# Mutational analysis of a minibinder against a 5-hydroxyisourate hydrolase-like protein

The target is the 5-hydroxyisourate hydrolase-like protein, isoform X2, of the electric ray Narcine bancroftii; the sequence studied may represent a single domain. The site comprises a strand near its C-terminus, together with neighbouring strands and loops.

Target sequence: MTAPRLQHIQHHLVARKCNCQERNMSESVLTTHILNTTQGIPAARLAVCVSRLENEQWKEMARGVTNSDGRCPGLFTSQTFTPGIYKMKFATNEYWQSLKVTSFYPYIEIVFNVSDTSQKYHIALLMNPFSYTTYRGS

Starting binder, 72 residues: GKVYVETHLFDPEGNLYYSAREFDYEDGDPESRREAYLKAFEAALSFLPEEEREKAEARLREMVLEMAESLQ

Structure prediction before any mutation:
């Protein structure tokens, strides 16, 4: 099953403590999708961390690892989503190292504002060992 | 609405390149949004070597066709 359909926002596995393993992925409010453009495939098993800026310091809010489709379903749900400045950190060096490839960027961070928490935010990342492109919808 | 595209590239000669673009779409119009996202992906792919661009475009085309089919 499943596609990355947007009935959305739908359907996915969630892991960690029991409560987190049961999260409804269709209610994820902050999502990502990562493509390895060198091989033309989704970037699977890439670690992602979400943080929010609080009192001039980053507070980690969530972690996940991309699945075989290059997505992290259930990474961040509406329960703690408040306005603020957020950051997604992508552990891209570890990803490339697992493929025995040297990469230029040791990690990638995308920082963005969230002002309307009734909306969902999608951060897409296209990457090869020496470049990356992100897009964001409003 | 808008979709924003931002590219960071380190070329073999050691130069860093940066590009940022945005594309507008009409809220509530799925075809307008699809067109904006396709333009954004095409802009992003223009920075890749031709071989990688062909690989990424093929994957993207497949994903877009799956989305279009599911939106019927």
């Amino acid at each position: 099953m499943t596609a990355p359909r947007l009935q959305h926002i739908q359907h996915h596995l969630v892991a960690r403590k029991c409560n987190c393993q049961e999260r409804n992925m269709s209610e994820s409010v902050l999502t990502t999708h990562i493509l390895n453009t060198t091989q033309g495939i989704p970037a699977a098993r890439l670690a992602v961390c979400v943080s929010r800026l609080e009192n001039e310091q980053w507070k980690e809010m969530a972690r996940g690892v991309t699945n075989s489709d290059g997505r992290c379903p259930g990474l961040f749900t509406s329960q703690t989503f408040t306005p603020g400045i957020y950051k997604m950190k992508f552990a891209t060096n570890e990803y490339w190292q697992s493929l025995k490839v040297t990469s230029f960027y040791p990690y990638i961070e995308i920082v963005f504002n969230v002002s309307d928490t009734s909306q969902k935010y999608h951060i897409a990342l296209l990457m090869n060992p020496f470049s990356y492109t992100t897009y964001r919808g409003s | 609405g808008k979709v924003y595209v931002e590219t960071h590239l380190f070329d073999p000669e050691g130069n860093l390149y940066y590009s940022a673009r945005e594309f507008d779409y009409e809220d509530g119009d799925p075809e307008s949004r699809r067109e904006a996202y396709l333009k954004a992906f095409e802009a992003a792919l223009s920075f890749l070597p031709e071989e990688e661009r062909e690989k990424a475009e093929a994957r993207l085309r497949e994903m877009v066709l799956e989305m279009a089919e599911s939106l019927q």

The binder's first strand pairs with the target's Phe130 to Ser138 segment, while its two helices lie against the adjoining surface. Each step mutates the current lead, the best design so far, and is compared with it. All structures and binding effects described here are computational predictions, not measurements.

## Step 1. Phe10 to Thr

Phe10, in the binder's first strand, rests against the target's Phe104 and shares a backbone hydrogen bond with its Phe130. Predicted binding after mutation to Thr is about the same. Threonine keeps both contacts and adds a hydrogen bond to the target's Tyr105, while binder Lys2 loses one to the target's Ser138. The aromatic ring seems dispensable, but the starting design remains the lead.

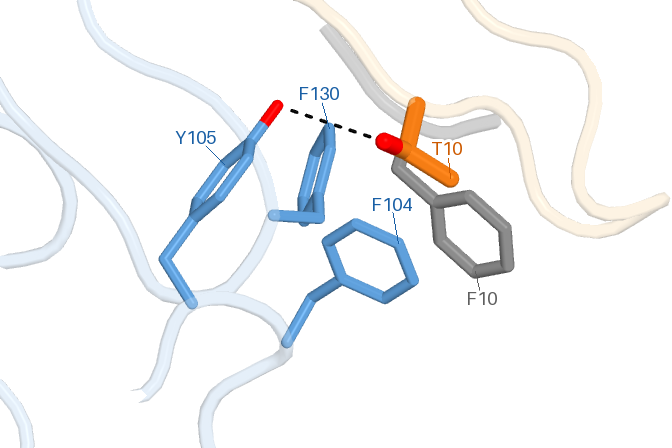
Phe10 to Thr beside target Phe104, Tyr105 and Phe130, with the old side chain gray, the new one orange and target residues blue. Here and below, any dashes link polar atoms that lie close in one sampled model; a bond that most other predictions lack is treated as absent in the text.

## Step 2. Phe10 to Val

The same phenylalanine, next to the target's Phe104, now becomes valine. In the presence of Val10, modelled binding appears enhanced, and the mutation is carried forward. Valine keeps the backbone pairing and touches both Phe104 and Phe130 of the target. Binder His8 and Leu9 gain hydrogen bonds to the target's Tyr132 and Tyr105, although binder Lys2 lets go of target Ser138. A compact hydrophobic residue may seat this end of the strand better.

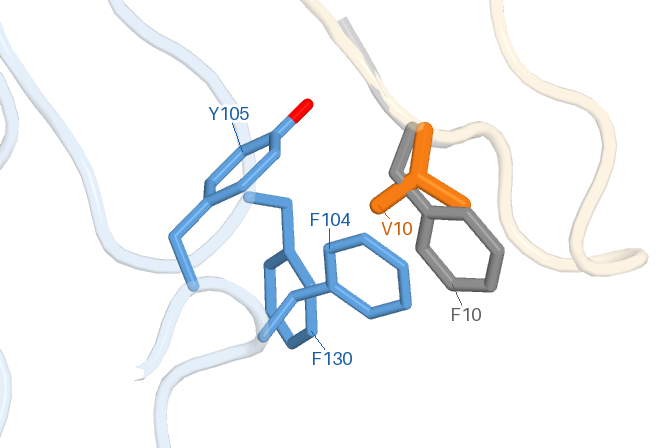
Phe10 to Val, with target Phe104, Tyr105 and Phe130.

## Step 3. Val10 to Lys

Binder Val10, in contact with the target's Phe104 and Phe130, is replaced by lysine. Computed affinity is essentially unchanged, so valine stays. Lysine retains the backbone bond and the Phe104 contact, perhaps through its aliphatic stem, but no longer lies against Phe130. That packing alone therefore cannot explain the advantage of valine over phenylalanine.

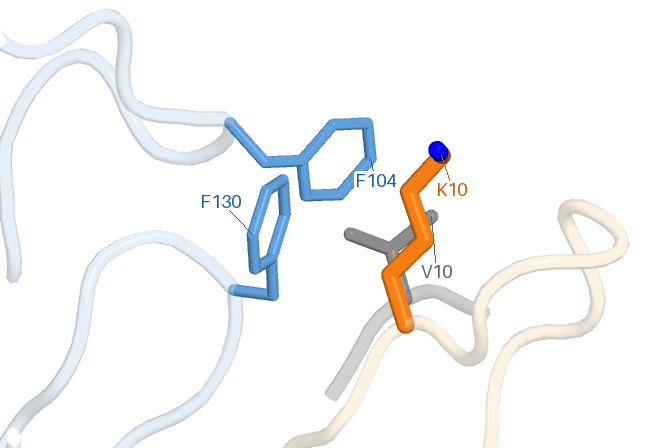
Val10 to Lys, with target Phe104 and Phe130.

## Step 4. Leu71 to Val

Leu71, at the end of the binder's second helix, lies against the target's Gly137 and Ser138. With valine in its place, the binder is predicted to roughly match the current lead, which is retained. The shorter side chain makes no persistent contact with the target, suggesting that this peripheral packing contributes little.

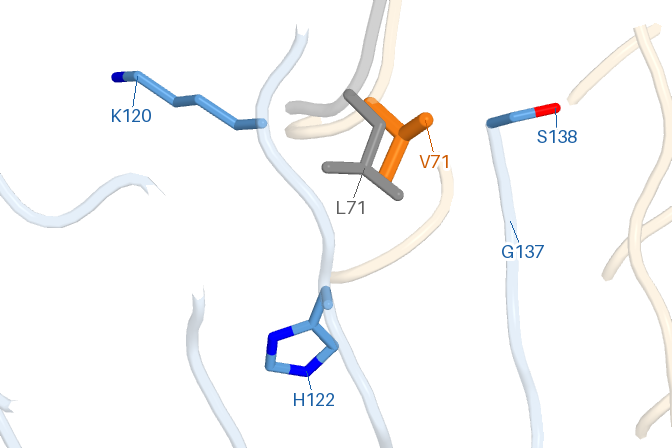
Leu71 to Val, with target Lys120, His122, Gly137 and Ser138.

## Step 5. Leu48 to Tyr

Leu48, in the loop between the binder's helices, leans on the target's Thr37. Predicted affinity following mutation to Tyr turns out lower, and leucine is kept. Tyrosine still touches Thr37 and adds a hydrogen bond to the target's Thr133, while binder Ala40 loses a backbone bond to the target's Tyr135. The ring may fit this space poorly enough to outweigh its new bond.

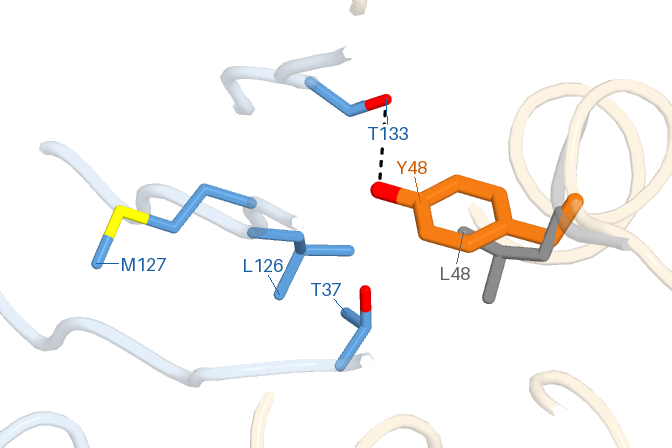
Leu48 to Tyr, with the old binder superposed on the new pose, showing target Thr37, Leu126, Met127 and Thr133.

## Step 6. Glu6 to Tyr and Met67 to Phe

Binder Glu6 pairs with the backbone of the target's Thr134 and forms a salt bridge with its Arg136; binder Met67 touches the target's His122, Ala124 and Tyr135. With Tyr6 and Phe67, the modelled variant is likely on par with the current lead, and neither is adopted. Tyr6 keeps the pairing but trades the salt bridge for packing against Thr134, and Phe67 exchanges Ala124 for Arg136. Gains and losses here and elsewhere may cancel.

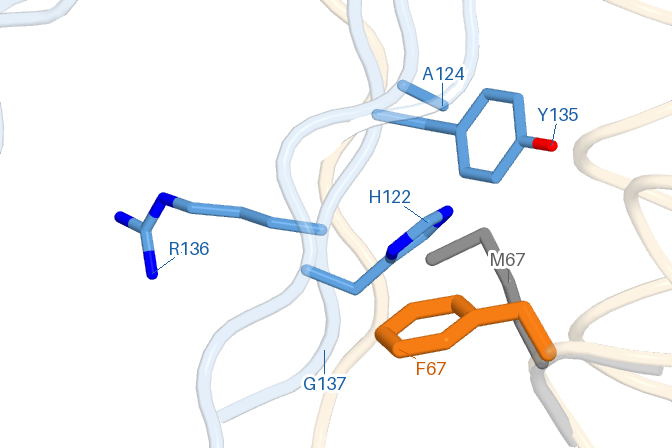
Met67 to Phe, with target His122, Ala124, Tyr135, Arg136 and Gly137.

## Step 7. Glu52 to Thr

Glu52, in the binder's second helix, hydrogen-bonds to the target's Thr37 and Asn128 and lies against its Thr38. Predicted binding after mutation to Thr is weaker, so glutamate stays. Only the Thr38 contact survives. Although polar, threonine is probably too short to bridge the two target loops as the carboxylate does.

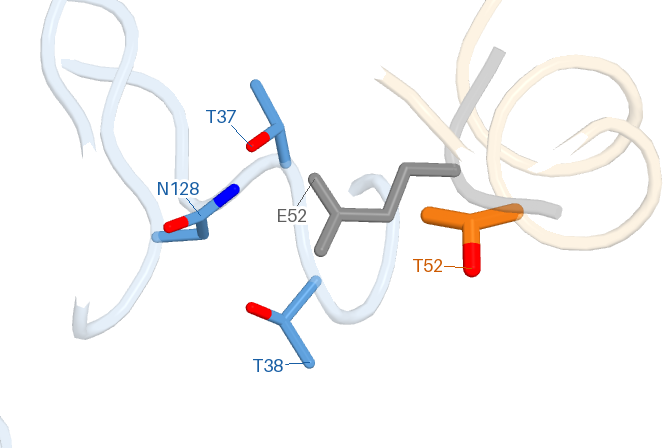
Glu52 to Thr, with target Thr37, Thr38 and Asn128.

## Step 8. Ala56 to Asn

One helical turn further on, binder Ala56 touches the target's Thr37. In the presence of asparagine here, computed binding appears enhanced, and Asn56 joins the lead. It keeps the contact and hydrogen-bonds to the backbone of Thr37. Binder Lys55 also gains a bond to the backbone of target Thr38, although binder His8 loses its added bond to target Tyr132. An amide plausibly suits this loop because it can satisfy exposed backbone groups, which a methyl group cannot.

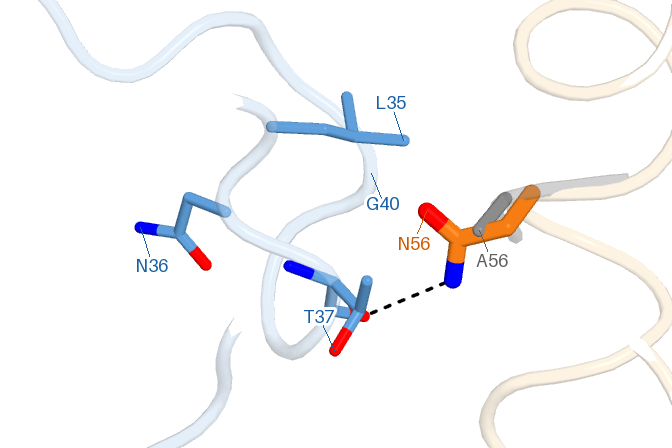
Ala56 to Asn, with target Leu35, Asn36, Thr37 and Gly40.

## Step 9. Glu52 to Leu and Leu71 to Ala

Binder Glu52 bonds to the target's Thr37 and Asn128, and binder Leu71 now touches the target's Lys120, Tyr121, His122 and Gly137. Predicted affinity after their mutation to Leu and Ala is reduced, and both are discarded. Leu52 retains only a contact with target Thr38, while Ala71 merely grazes target Ser138. The lost hydrogen bonds echo step 7 and are a likely cause, though Ala71 may contribute.

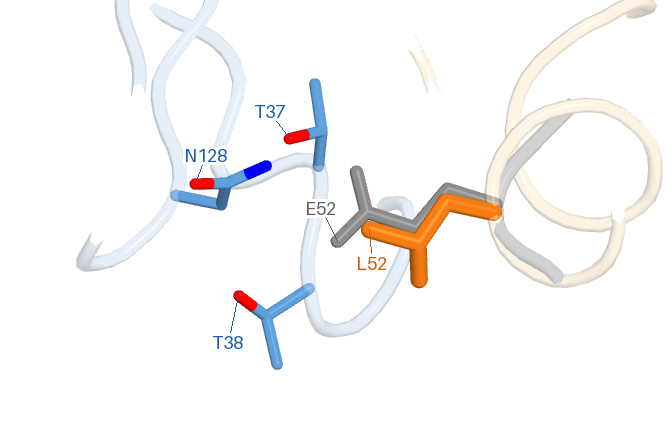
Glu52 to Leu, with target Thr37, Thr38 and Asn128.

## Step 10. Leu9 to Ser and Ala40 to Lys

Binder Leu9 touches the target's Ser131 and bonds through its backbone to target Tyr105; Ala40, in the binder's first helix, sits against the target's Tyr135. With Ser9 and Lys40 in place, the binder is predicted to underperform the current lead by a wide margin, and the pair is dropped. These contacts persist and Lys40 adds a backbone bond to Tyr135, but the binder shifts position. The contacts do not explain the loss; either polar substitution might disturb hydrophobic packing.

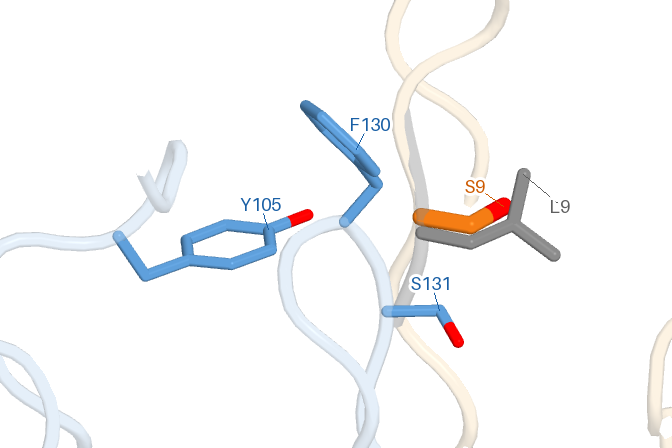
Leu9 to Ser, with the old binder superposed on the new pose, showing target Tyr105, Phe130 and Ser131.

## Step 11. Lys55 to Arg and Ser70 to Glu

Binder Lys55 bonds to the backbone of the target's Thr38 and lies along its Gln39 and Gly40, whereas binder Ser70 only brushes the target's Lys120. Modelled affinity with Arg55 and Glu70 turns out about unchanged, and the lead stands. Arginine, also long and cationic, reproduces the lysine's contacts, and Glu70 makes only glancing contact with the target's Arg71. The interface apparently gains little from either.

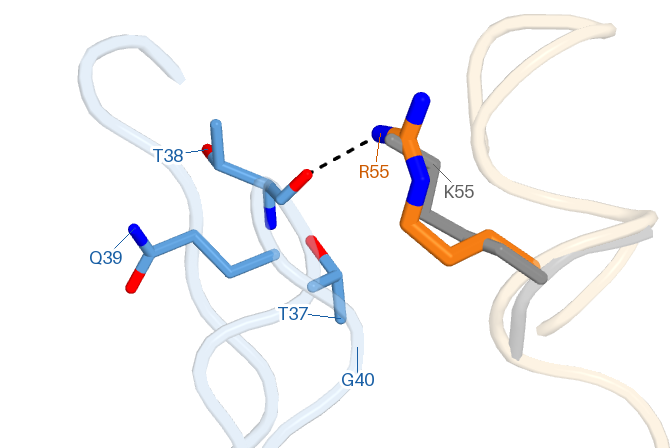
Lys55 to Arg, with target Thr37, Thr38, Gln39 and Gly40.

## Step 12. Thr7 to Ile

Thr7, midway along the binder's first strand, hydrogen-bonds to the target's Thr133. The isoleucine variant is predicted to bind more loosely than the current lead and is set aside. Ile7 scarcely reaches the target's Tyr132 and Thr133. Both side chains are β-branched and suit a strand, so the missing hydroxyl is the likely cause, perhaps along with the added bulk.

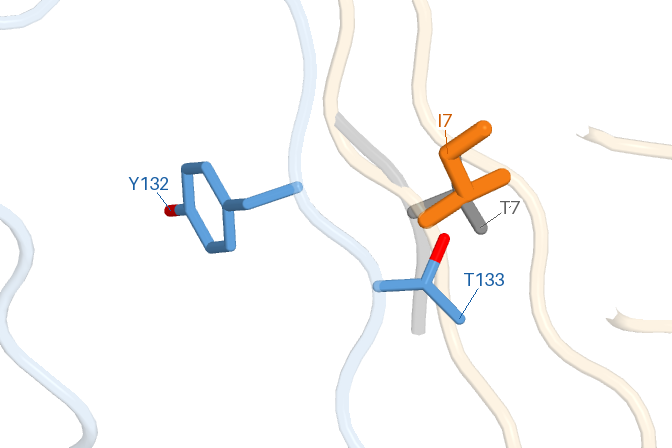
Thr7 to Ile, with target Tyr132 and Thr133.

## Step 13. Leu9 to Met and Val10 to Pro

Binder Leu9 contacts the target's Tyr105 and Ser131, and binder Val10 touches the target's Phe104 and pairs with its Phe130. Predicted binding after their mutation to Met and Pro is weaker, so neither is kept. Methionine preserves the leucine's contacts, while proline keeps only Phe104. Lacking an amide hydrogen, proline probably breaks the strand pairing that every other residue tried here maintains, although its effect is not isolated.

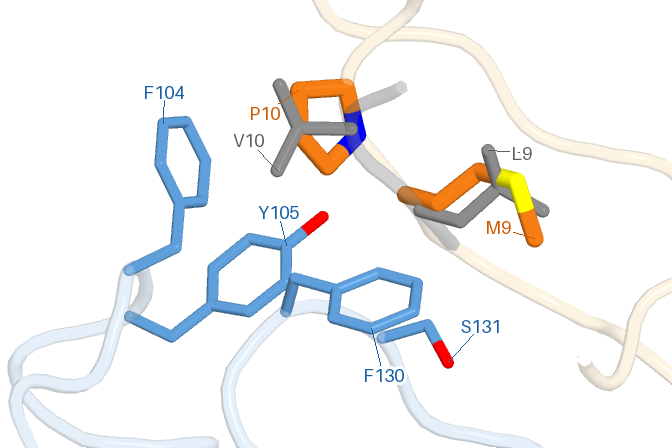
Leu9 to Met and Val10 to Pro, with target Phe104, Tyr105, Phe130 and Ser131.

## Step 14. Met63 to Ile and Ser70 to Glu

In the binder's second helix, Met63 lies against the target's His33, Leu35 and Leu126, and Ser70 makes marginal contact with the target's Lys120. In the presence of Ile63 and Glu70, computed binding appears enhanced, and both are carried forward. The binder repositions, with Ile63 meeting the target's Ile41 and Pro42 and Glu70 forming a salt bridge with the target's Arg71. Binder Arg33 and Tyr37 gain hydrogen bonds to the backbone of target Lys120 and His122, while binder Lys55 loses its contacts. Since Glu70 brought no evident gain in step 11, Ile63 may enable a pose that uses it, but neither can be credited alone.

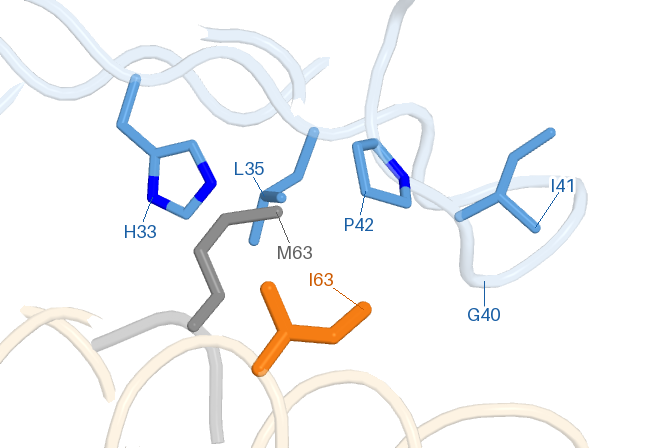
Met63 to Ile, with the old binder superposed on the new pose, showing target His33, Leu35, Gly40, Ile41 and Pro42.

## Step 15. Leu48 to Val

Binder Leu48, still against the target's Thr37, is shortened to valine. Predicted affinity is reduced, and leucine stays. Val48 has no lasting target contact, the binder moves, and the bonds just gained by its Arg33 and Tyr37 disappear. Taken with step 5, this suggests that the position needs leucine's intermediate size and shape.

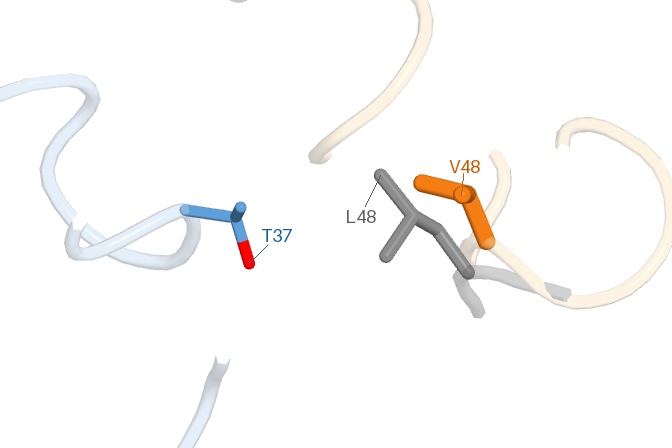
Leu48 to Val, with target Thr37.

## Step 16. Arg33 to Asn

Arg33, in the binder's first helix, bonds to the backbone of the target's Lys120. With asparagine in its place, the binder is expected to roughly match the current lead, which is kept. Asn33 bonds instead to the backbone of the target's Ser138, so one polar contact may simply substitute for another.

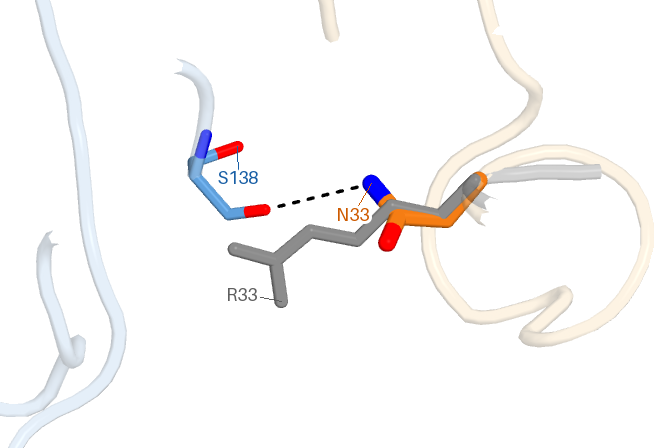
Arg33 to Asn, with the old binder superposed on the new pose, showing target Ser138.

## Step 17. Tyr25 to Asn

Tyr25, in the binder's second strand, only skims the target's Gln119 and Ser138. Computed affinity following mutation to Asn turns out about unchanged, and tyrosine is retained. Asparagine makes no stable target contact, consistent with a position at the fringe of the interface.

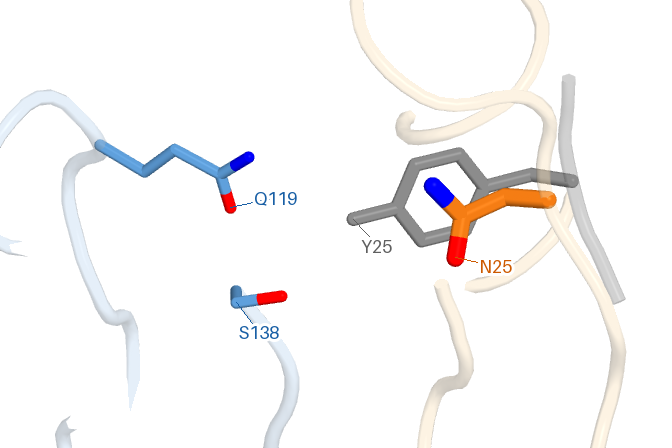
Tyr25 to Asn, with target Gln119 and Ser138.

## Step 18. Leu60 to Thr

Leu60, in the binder's second helix, covers the target's Leu35, Thr37 and Gly40. The threonine variant is predicted to bind far more loosely than the current lead and is rejected. Thr60 touches the target's Leu126 instead, and the binder shifts. Its Arg33 and Tyr37 lose their bonds to target Lys120 and His122, although its Lys55 returns to target Thr38. A smaller, polar residue with lower helix propensity probably cannot hold the helix against this patch.

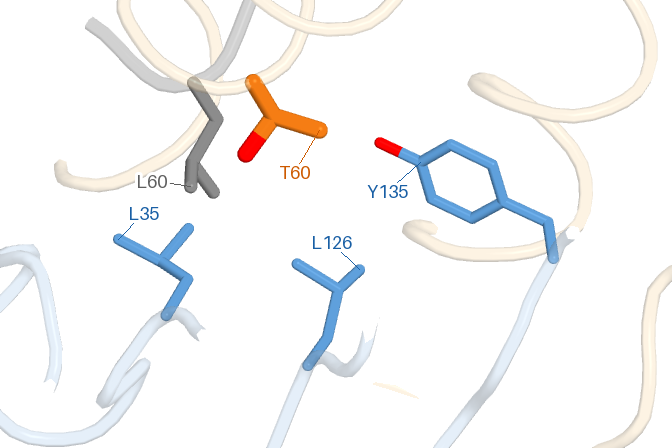
Leu60 to Thr, with the old binder superposed on the new pose, showing target Leu35, Leu126 and Tyr135.

## What the target asks of a binder

The best design is the lead from step 14, carrying Phe10 to Val, Ala56 to Asn, Met63 to Ile and Ser70 to Glu. It is predicted to bind far better than the starting design, with a confidently modelled interface.

Final sequence: GKVYVETHLVDPEGNLYYSAREFDYEDGDPESRREAYLKAFEAALSFLPEEEREKNEARLREIVLEMAEELQ

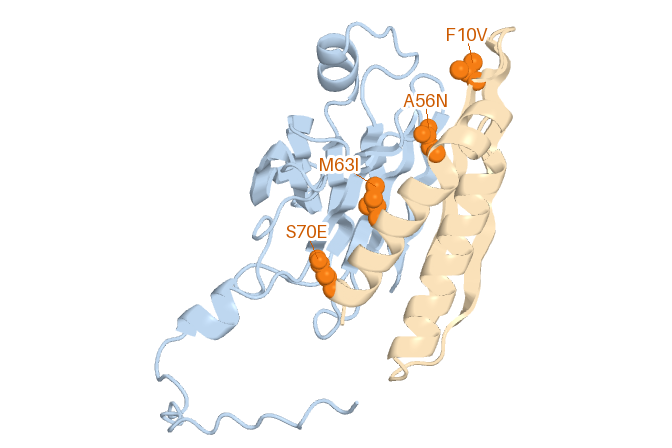
The final complex, with the target pale blue, the binder pale orange and side chains that differ from the start as orange spheres.

The predictions favor a binder strand that pairs without interruption with the target's Phe130 to Ser138. Binder position 7 prefers a hydroxyl facing the target's Thr133, and position 10 does well with valine, or about equally with lysine, beside the target's Phe104. Along the second helix, the models favor a long hydrogen-bonding glutamate at 52 for the target's Thr37, Thr38 and Asn128, and an amide at 56 for the loop backbone. They also favor leucine at 48 and 60, against the target's Thr37 and Leu35 respectively, and Ile63 together with Glu70, facing the target's Ile41, Pro42 and Arg71.

Binder positions 25, 33 and 71 each tolerate the single substitution tried. The predictions argue against resizing Leu48, removing the hydrogen bonds of Thr7 or Glu52, and above all making Leu60 small and polar. The pairing of Ser9 with Lys40 is also best avoided, as, probably, is proline in the paired strand.